# Designing a minibinder for a phosphoribosyltransferase domain-containing protein

The target is a phosphoribosyltransferase domain-containing protein.

Target sequence: MQDKFSCILVDWNYAYDLCKDVRDEIKGAGFKPEVIVGVARGGWYLARVLCDFFLLKDLLSLKMEHWGVTATITGTAELKYGFDDAARAKLKDTRVLIADDITDTGESIKLVVDYIKSMGAKEVRTATLQHKTSSPFIPDFYGELMKEWKWVVYIWSIQEDMMDLLGRVIANSELSIEEIKAAMDDEFDFYVPYHLLNEVLGNMEYHGKIKSKEKKGKVVWVLG

Starting binder sequence: VSRDDFEDDDALEGANLTDAERELRREVRHDFYRDWYRENDDGPYSYAETQAAFNARFRRALRQ

The predicted pose of the binder on its target:
């Protein structure tokens, strides 16, 4: 794997625009969802916004946990704990839309599709904000096709992603915010606006993951 | 009616777009946000401001 890779920021405005693109694709296909299932956690935003666009009150959430049985079972990641009777009743004989953030490999969303079909749904369709061409699973609807592999940093996961990226950029150095920003751009083609970078750095310091200190009248950041 | 009229901008979201025009919009959106972050470093702008800028770029692409 390359030491350098490209990142793309999806902030709130971009994410909402992607939701509207997904809405338009669903409308253009004539699909009329009755229940939306959001694949936790990444699918929650798209699922919630689509419920509003389609005036739906029935929003269910599911997080698939891989059931690992050593040596004998692969691809049977059906969870021990499924939907209760009330949730299953909402899915039977209905048109279900499953929402996730992105199909990188498609494994989780594929398992959710199979699970929802087993509940007796009349029709099951899938939607994502983005779809990578590397994924063998192709959602029925997506906002953006990604022909080049990029790490997508969604605004609702920026803290987690930036903790990894800042670790790579800062390493054993002492860097100002300007130097961090330049290194993010240089190493990852990842332009992070100052307001977001300041918020992330402050939050990481609050949680003890990074430290600021003064060096020759400048604030510099060092891994904690 | 000026090109900055939000009523005209709302028409670009709607049922009047063909499949090809929606595909173009999706392509334009990717490049727009990449450029937008570099051009607007003092962050964040309202959704209305961002949409006005996006729609101007999309209209230009439609004319080509």
């Amino acid at each position: 794997m390359q030491d350098k890779f490209s990142c793309i920021l999806v902030d709130w405005n971009y994410a909402y625009d992607l939701c509207k693109d997904v809405r338009d694709e669903i409308k253009g296909a004539g699909f009329k969802p009755e229940v939306i299932v959001g694949v936790a956690r990444g699918g929650w935003y798209l699922a919630r916004v689509l419920c509003d666009f389609f005036l739906l009150k029935d929003l269910l959430s599911l997080k698939m946990e891989h059931w690992g049985v050593t040596a004998t079972i692969t691809g049977t990641a059906e969870l021990k704990y499924g939907f209760d009777d009330a949730a299953r009743a909402k899915l039977k004989d209905t048109r279900v839309l499953i929402a996730d953030d992105i199909t990188d490999t498609g494994e989780s969303i594929k398992l959710v599709v199979d699970y929802i079909k087993s509940m007796g749904a009349k029709e099951v369709r899938t939607a994502t904000l983005q779809h990578k061409t590397s994924s063998p699973f192709i959602p029925d609807f997506y906002g953006e096709l990604m022909k080049e592999w990029k790490w997508v940093v969604y605004i609702w996961s920026i803290q987690e992603d930036m903790m990894d990226l800042l670790g790579r950029v800062i390493a054993n150095s002492e860097l100002s915010i300007e130097e961090i920003k330049a290194a993010m751009d240089d190493e990852f083609d990842f332009y992070v606006p100052y307001h977001l970078l300041n918020e992330v750095l402050g939050n990481m310091e609050y949680h003890g993951k990074i430290k600021s200190k003064e060096k020759k009248g400048k604030v510099v950041w060092v891994l904690g | 009616v000026s090109r900055d009229d939000f009523e005209d901008d709302d028409a670009l979201e709607g049922a009047n777009l063909t499949d090809a025009e929606r595909e173009l919009r999706r392509e334009v959106r990717h490049d727009f946000y990449r450029d937008w972050y570099r051009e607007n470093d003092d962050g964040p702008y309202s959704y209305a401001e961002t949409q006005a800028a996006f729609n101007a770029r999309f209209r230009r692409a439609l004319r080509q």

All structures and outcomes below are computed predictions, and none has been measured in the laboratory.

## Mutant 1: R29Q

Binder R29, in helix 2, lies against target Y14 and D17 and forms salt bridges with D17 and D21. When R29Q is introduced, the predicted complex is weaker, so the starting design remains the baseline. Glutamine still touches target Y14 and hydrogen-bonds to both aspartates, which suggests that this acidic patch rewards positive charge beyond hydrogen bonding alone.

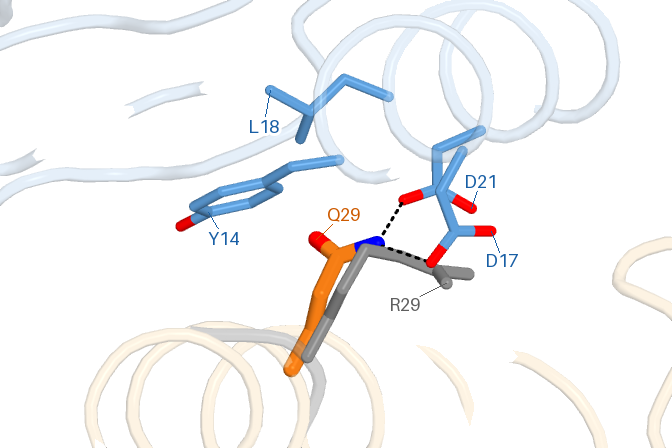
R29Q beside target Y14, D17, L18 and D21, with the old side chain gray, the new one orange and target residues blue. Here and below, any dashes link polar atoms that lie close in one sampled model; the description keeps to bonds found in a majority of the models.

## Mutant 2: Y33H and D41I

Binder Y33, in helix 2, contacts target N13, Y14 and D17, while the binder's loop residue D41 pairs with target K181 and hydrogen-bonds to Y191 and the Y194 backbone. In the model, Y33H with D41I appears to compromise binding severely. No reliable placement emerges. Isoleucine cannot reproduce the aspartate's polar bonds, but either substitution could be responsible.

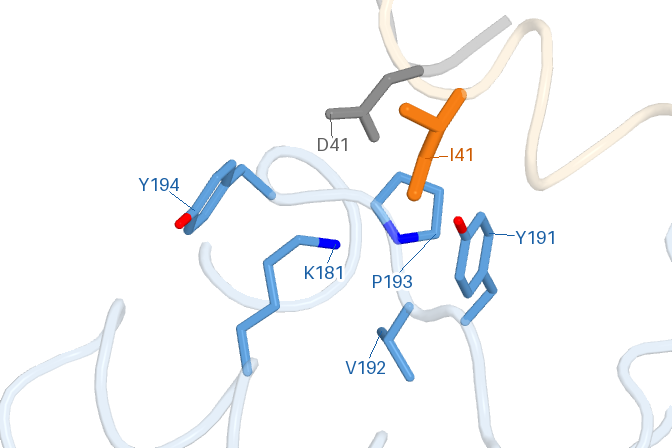
D41I with target K181, Y191, P193 and Y194.

## Mutant 3: Y37V and S46W

Binder Y37, in helix 2, rests on target L9 and D11, hydrogen-bonding to both backbones and the D11 side chain. The binder's loop residue S46 only grazes target N13. Compared with the baseline, Y37V with S46W is predicted to be a far weaker binder. Its position is uncertain. Valine lacks tyrosine's reach and hydroxyl, though the bulky tryptophan may also interfere.

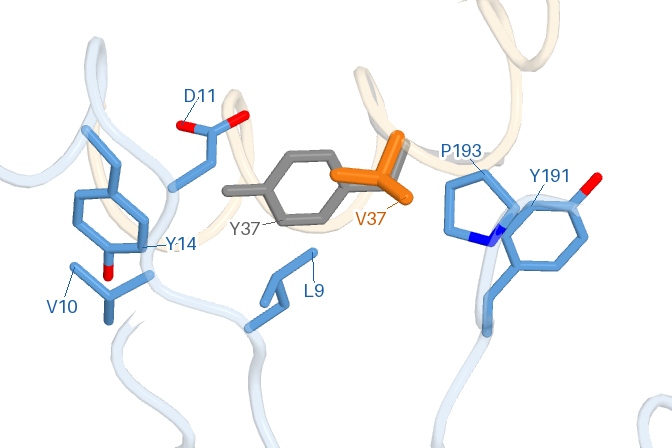
Y37V with target L9, D11, Y191 and P193.

## Mutant 4: R29H and Q51N

Binder R29 bridges target D17 and D21, and binder Q51, in helix 3, brushes target D17 and K20. For R29H with Q51N, the computed result is a loss of binding. The binder shifts, leaving histidine against target Y14 and asparagine against N13. Shorter and mostly uncharged, histidine makes neither salt bridge, a likely part of the cost.

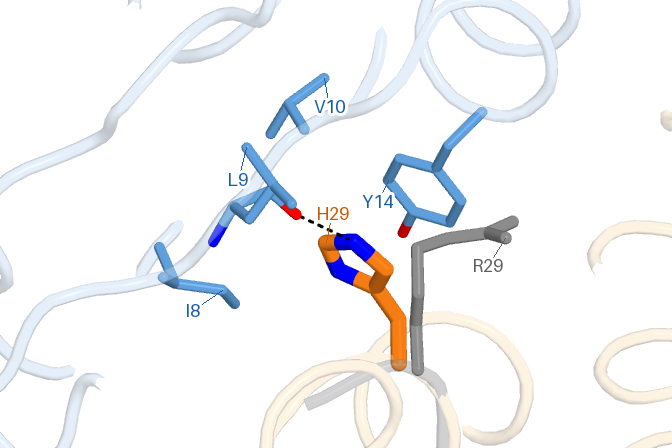
R29H with target I8, L9, V10 and Y14, the old binder overlaid on the new pose.

## Mutant 5: R29V and R38P

Like R29, binder R38 extends from helix 2 toward acids, here target D185 and D189, and it also touches Y191. When R29V and R38P are introduced, the predicted complex is much weaker. Its geometry cannot be trusted. Removing both charges is a plausible cause, as is proline distorting the helix.

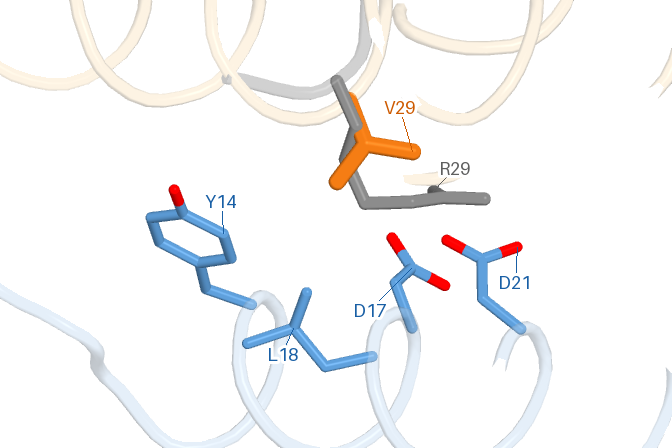
R29V with target Y14, D17, L18 and D21.

## Mutant 6: R26D

Binder R26, in helix 2, contacts target D21 and G143 and forms a salt bridge with E25. In the model, R26D appears to boost binding, and it becomes the baseline. Aspartate hydrogen-bonds to the target L145 backbone, and binder E23 gains a salt bridge to target K147. These gains may outweigh the nearby like charge of target E144 and the lost bridges to E25, D24 and D17.

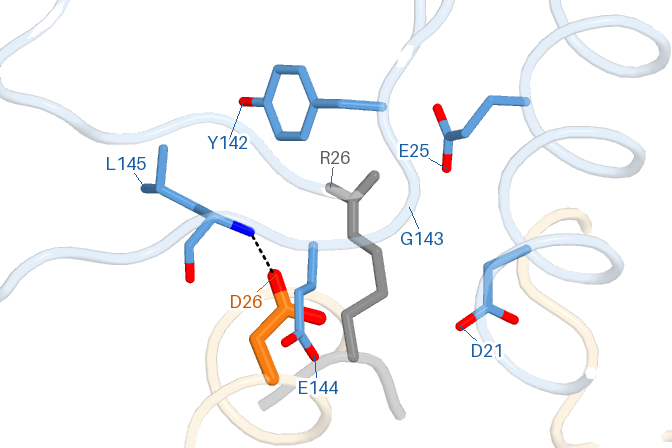
R26D with target D21, E25, E144 and L145.

## Mutant 7: R22P and D41M

Binder R22, in helix 2, pairs with target E25, while binder D41 ties its loop to target K181, Y191 and Y194. Against the new baseline, R22P with D41M is expected to be a much weaker binder. No dependable complex is obtained. Both mutants that make position 41 hydrophobic fare badly, suggesting that its polar bonds matter, although neither isolates it.

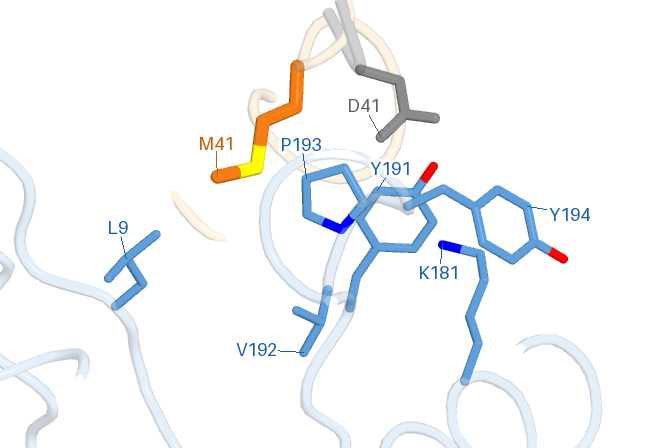
D41M with target K181, Y191, P193 and Y194.

## Mutant 8: D42S

The binder's loop residue D42 makes only glancing contact with target H195. For D42S, predicted binding is roughly on par with the baseline, which is retained. Serine is equally peripheral, so this side chain probably contributes little.

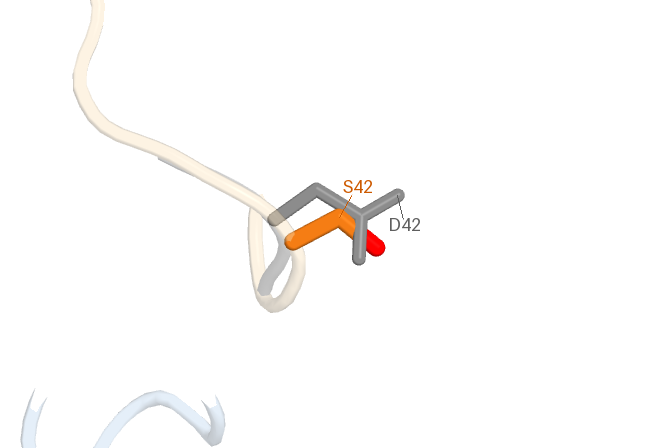
D42S, with no target residue near enough to be drawn.

## Mutant 9: Y37I and Y47W

Binder Y37 hydrogen-bonds to target L9 and D11. Binder Y47, in helix 3, covers target N13 and Y16 and bonds to D17 and K20. With Y37I and Y47W introduced, the modelled complex is far weaker. Isoleucine touches only target Y191 and P193, while tryptophan rests on N13, Y16 and K20. Losing both tyrosines' hydrogen bonds is the likely cause.

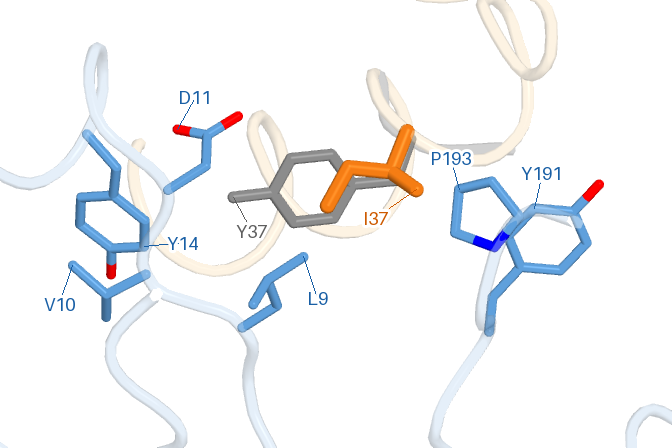
Y37I with target L9, D11, Y191 and P193.

## Mutant 10: E13H and H30P

The binder's loop residue E13 sits near the like charge of target D24. Binder H30, in helix 2, touches target I8 and M146 and hydrogen-bonds to E144. By prediction, E13H with H30P strengthens binding, and both join R26D in the baseline.

Binder H13 bonds to target D21, binder P30 touches target E144, and binder R29 regains its bridge to target D17. Relieving repulsion may explain the gain, despite proline's usual cost in a helix, but the two effects cannot be separated.

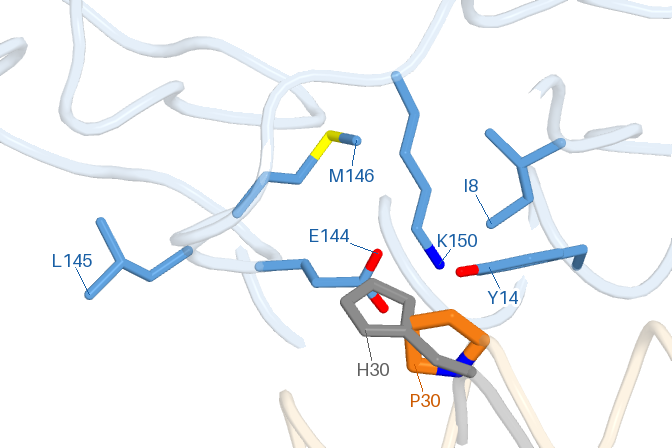
H30P with target I8, Y14, E144 and M146.

## Mutant 11: G14I and D26F

The binder's loop residue G14 scarcely reaches target D24, while binder D26 sits against target E144 and bonds to the L145 backbone. The mutant carrying G14I and D26F is predicted to bind about as well as the baseline, and is not kept. Isoleucine meets target D21, D24 and E25, and phenylalanine meets Y142, E144 and L145. Added packing may offset the lost hydrogen bond.

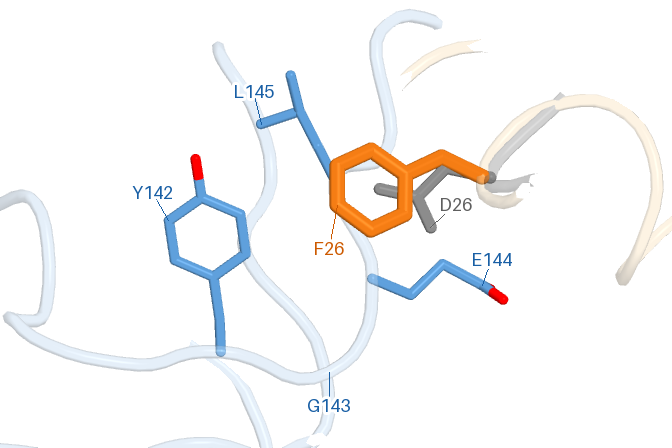
D26F with target Y142, G143, E144 and L145.

## Mutant 12: Y33I

In this baseline, binder Y33 leans only on target Y14. For Y33I, the computed result is a loss of binding. Isoleucine keeps that contact, but binder R29 loses its bridge to target D17, and binder Y37 loses its bonds to the target backbone. The aromatic ring may help seat these neighbours.

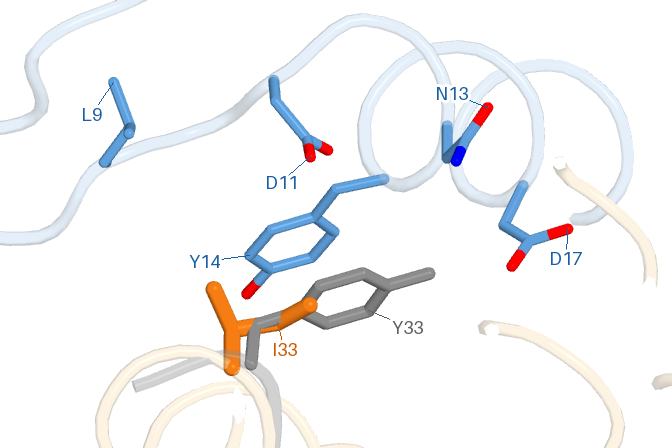
Y33I with target D11, N13, Y14 and D17.

## Mutant 13: G14N and F54K

Binder G14 and F54, the latter in helix 3, lightly touch target D24 and D17, respectively. When G14N and F54K are introduced, the predicted complex is much weaker. Asparagine stays marginal and lysine finds no lasting partner, so direct contacts explain little. The binder shifts and R29 loses its bridge to target D17, perhaps because lysine disturbs the binder's own hydrophobic packing.

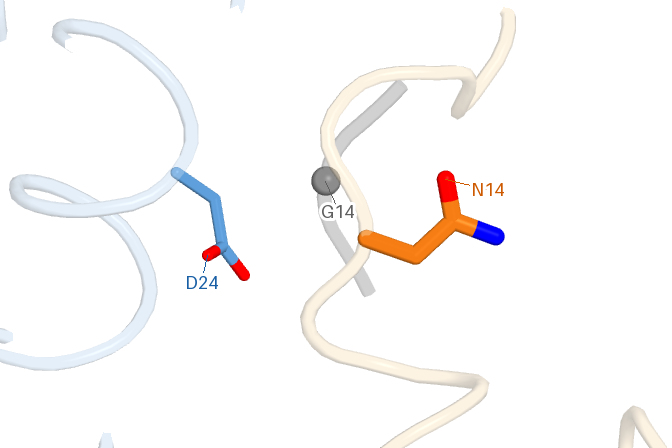
G14N with target D24.

## Mutant 14: R29T and Y37M

Binder R29 now bridges target D17, D21 and E144, and binder Y37 still bonds to target L9 and D11. In the model, R29T with Y37M appears to impair binding greatly. Threonine touches target Y14, and methionine spans L9, D11, Y191 and P193. Packing alone seems unable to replace the missing salt bridges and hydrogen bonds.

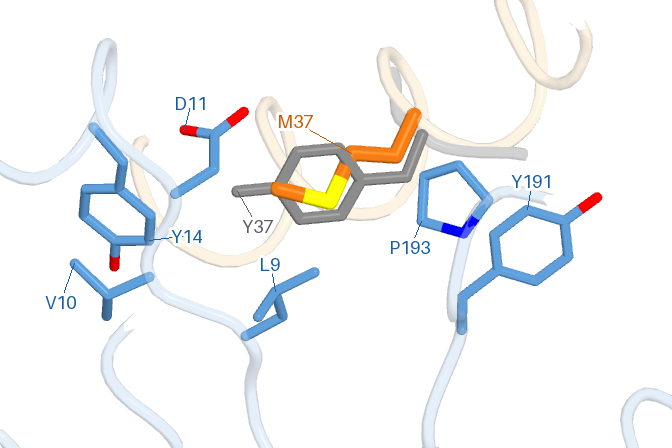
Y37M with target L9, D11, Y191 and P193.

## Mutant 15: D26M and Y37V

Binder D26 and Y37 both hydrogen-bond to the target backbone, the first at L145 and the second at L9 and D11. Relative to the baseline, D26M with Y37V is predicted to be a weaker binder. Methionine lies against target Y142 and E144, and valine against Y191 and P193. Neither keeps those bonds, which probably accounts for the decline.

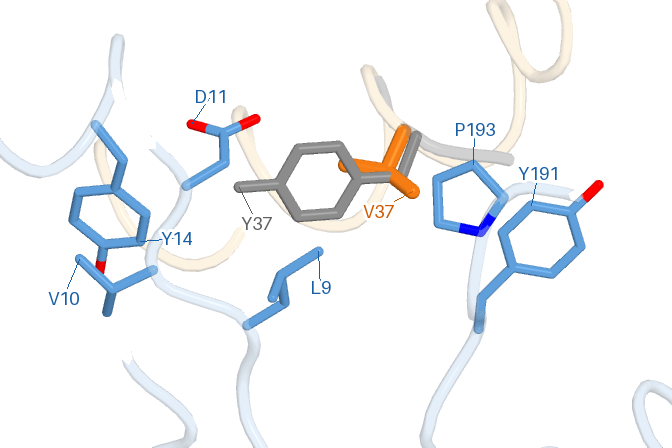
Y37V with target L9, D11, Y191 and P193.

## Mutant 16: Y33F and F58L

Binder Y33 touches target Y14, whereas binder F58, in helix 3, has no consistent target partner. For Y33F with F58L, predicted binding is about level with the baseline, which stands. Phenylalanine contacts target N13 and Y14, and leucine stays uninvolved. The hydroxyl at position 33 therefore seems dispensable here.

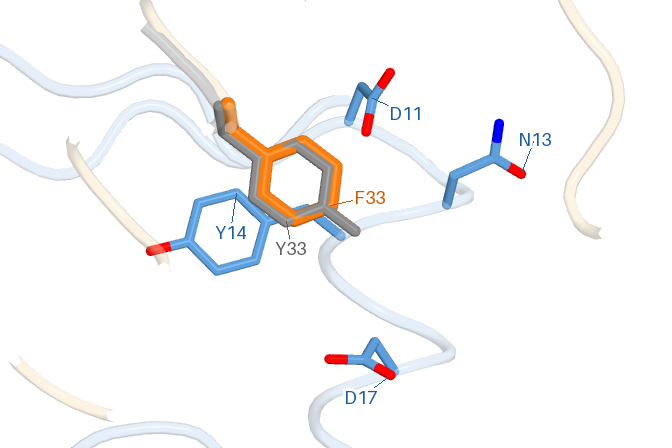
Y33F with target D11, N13, Y14 and D17.

## Mutant 17: Y33F and G43Q

Binder Y33 rests on target Y14, and the binder's loop residue G43 skims target H195. When Y33F and G43Q are introduced, the predicted complex is tighter, and both enter the baseline.

Phenylalanine again contacts target N13 and Y14, while glutamine holds no stable target contact. Binder D41 gains contact with target P193, and binder Y47 bonds to target K20. Replacing glycine may steady the loop, but neither substitution is tried alone.

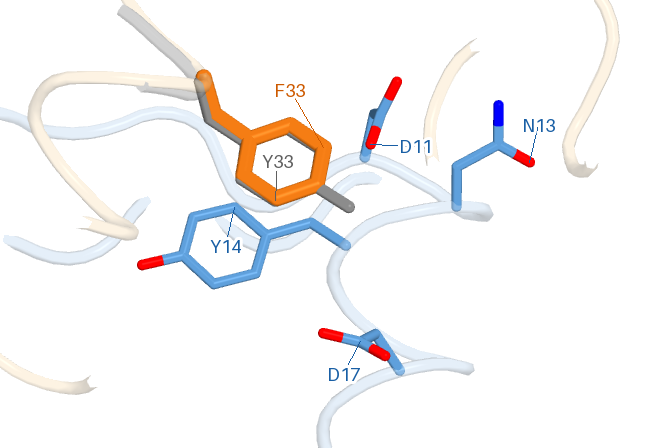
Y33F beside target D11, N13, Y14 and D17.

## Mutant 18: Y37H and Y47L

Binder Y37 bonds to target L9 and D11, while binder Y47 covers target N13 and Y16 and bonds to K20. In the model, Y37H with Y47L appears to weaken binding sharply. Both retain some packing, and histidine bonds to the target D11 side chain. The missing bonds to the target backbone and K20 are the likely cost.

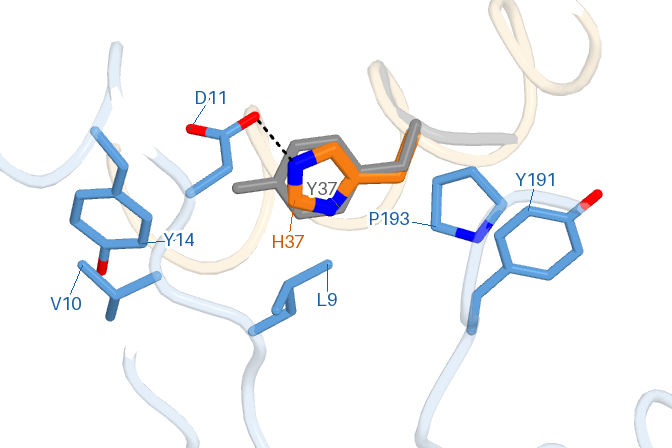
Y37H with target L9, D11, Y191 and P193.

## The final design

The best design is mutant 17, carrying E13H, R26D, H30P, Y33F and G43Q. It is predicted to bind far better than the starting design, and its interface is modelled with confidence.

Final binder sequence: VSRDDFEDDDALHGANLTDAERELRDEVRPDFFRDWYRENDDQPYSYAETQAAFNARFRRALRQ

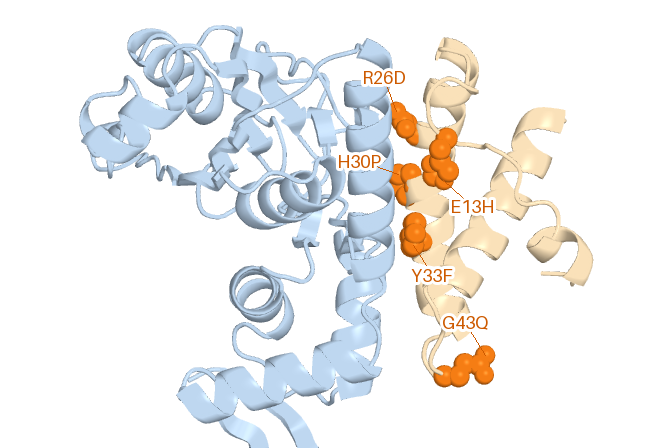
The whole final complex, with the target pale blue, the binder pale orange and side chains that differ from the start as orange spheres.

## What this target wants from a binder

The predictions favor an interface built on binder helix 2. Position 29 is best served by arginine, whose long, positive side chain reaches target D17, D21 and E144. Position 33 favors an aromatic ring against target Y14. Position 37 appears to need tyrosine, which both packs and bonds to the target backbone at L9 and D11, although all its replacements come with a second substitution.

With the same caveat, the predictions favor keeping binder R38 near target D185, binder D41 near target K181 and Y191, binder Y47 near target Y16 and K20, and binder F54. Aspartate is preferred to arginine at binder position 26, and histidine at 13 avoids placing an acid beside target D24. Binder position 42 tolerates serine.

The predictions argue against exchanging the central charged residues and tyrosines for side chains that merely pack. They also caution against assuming that positions with little target contact are free to change. Proline needs judging site by site, since it accompanies a gain at binder position 30 but large losses at 22 and 38.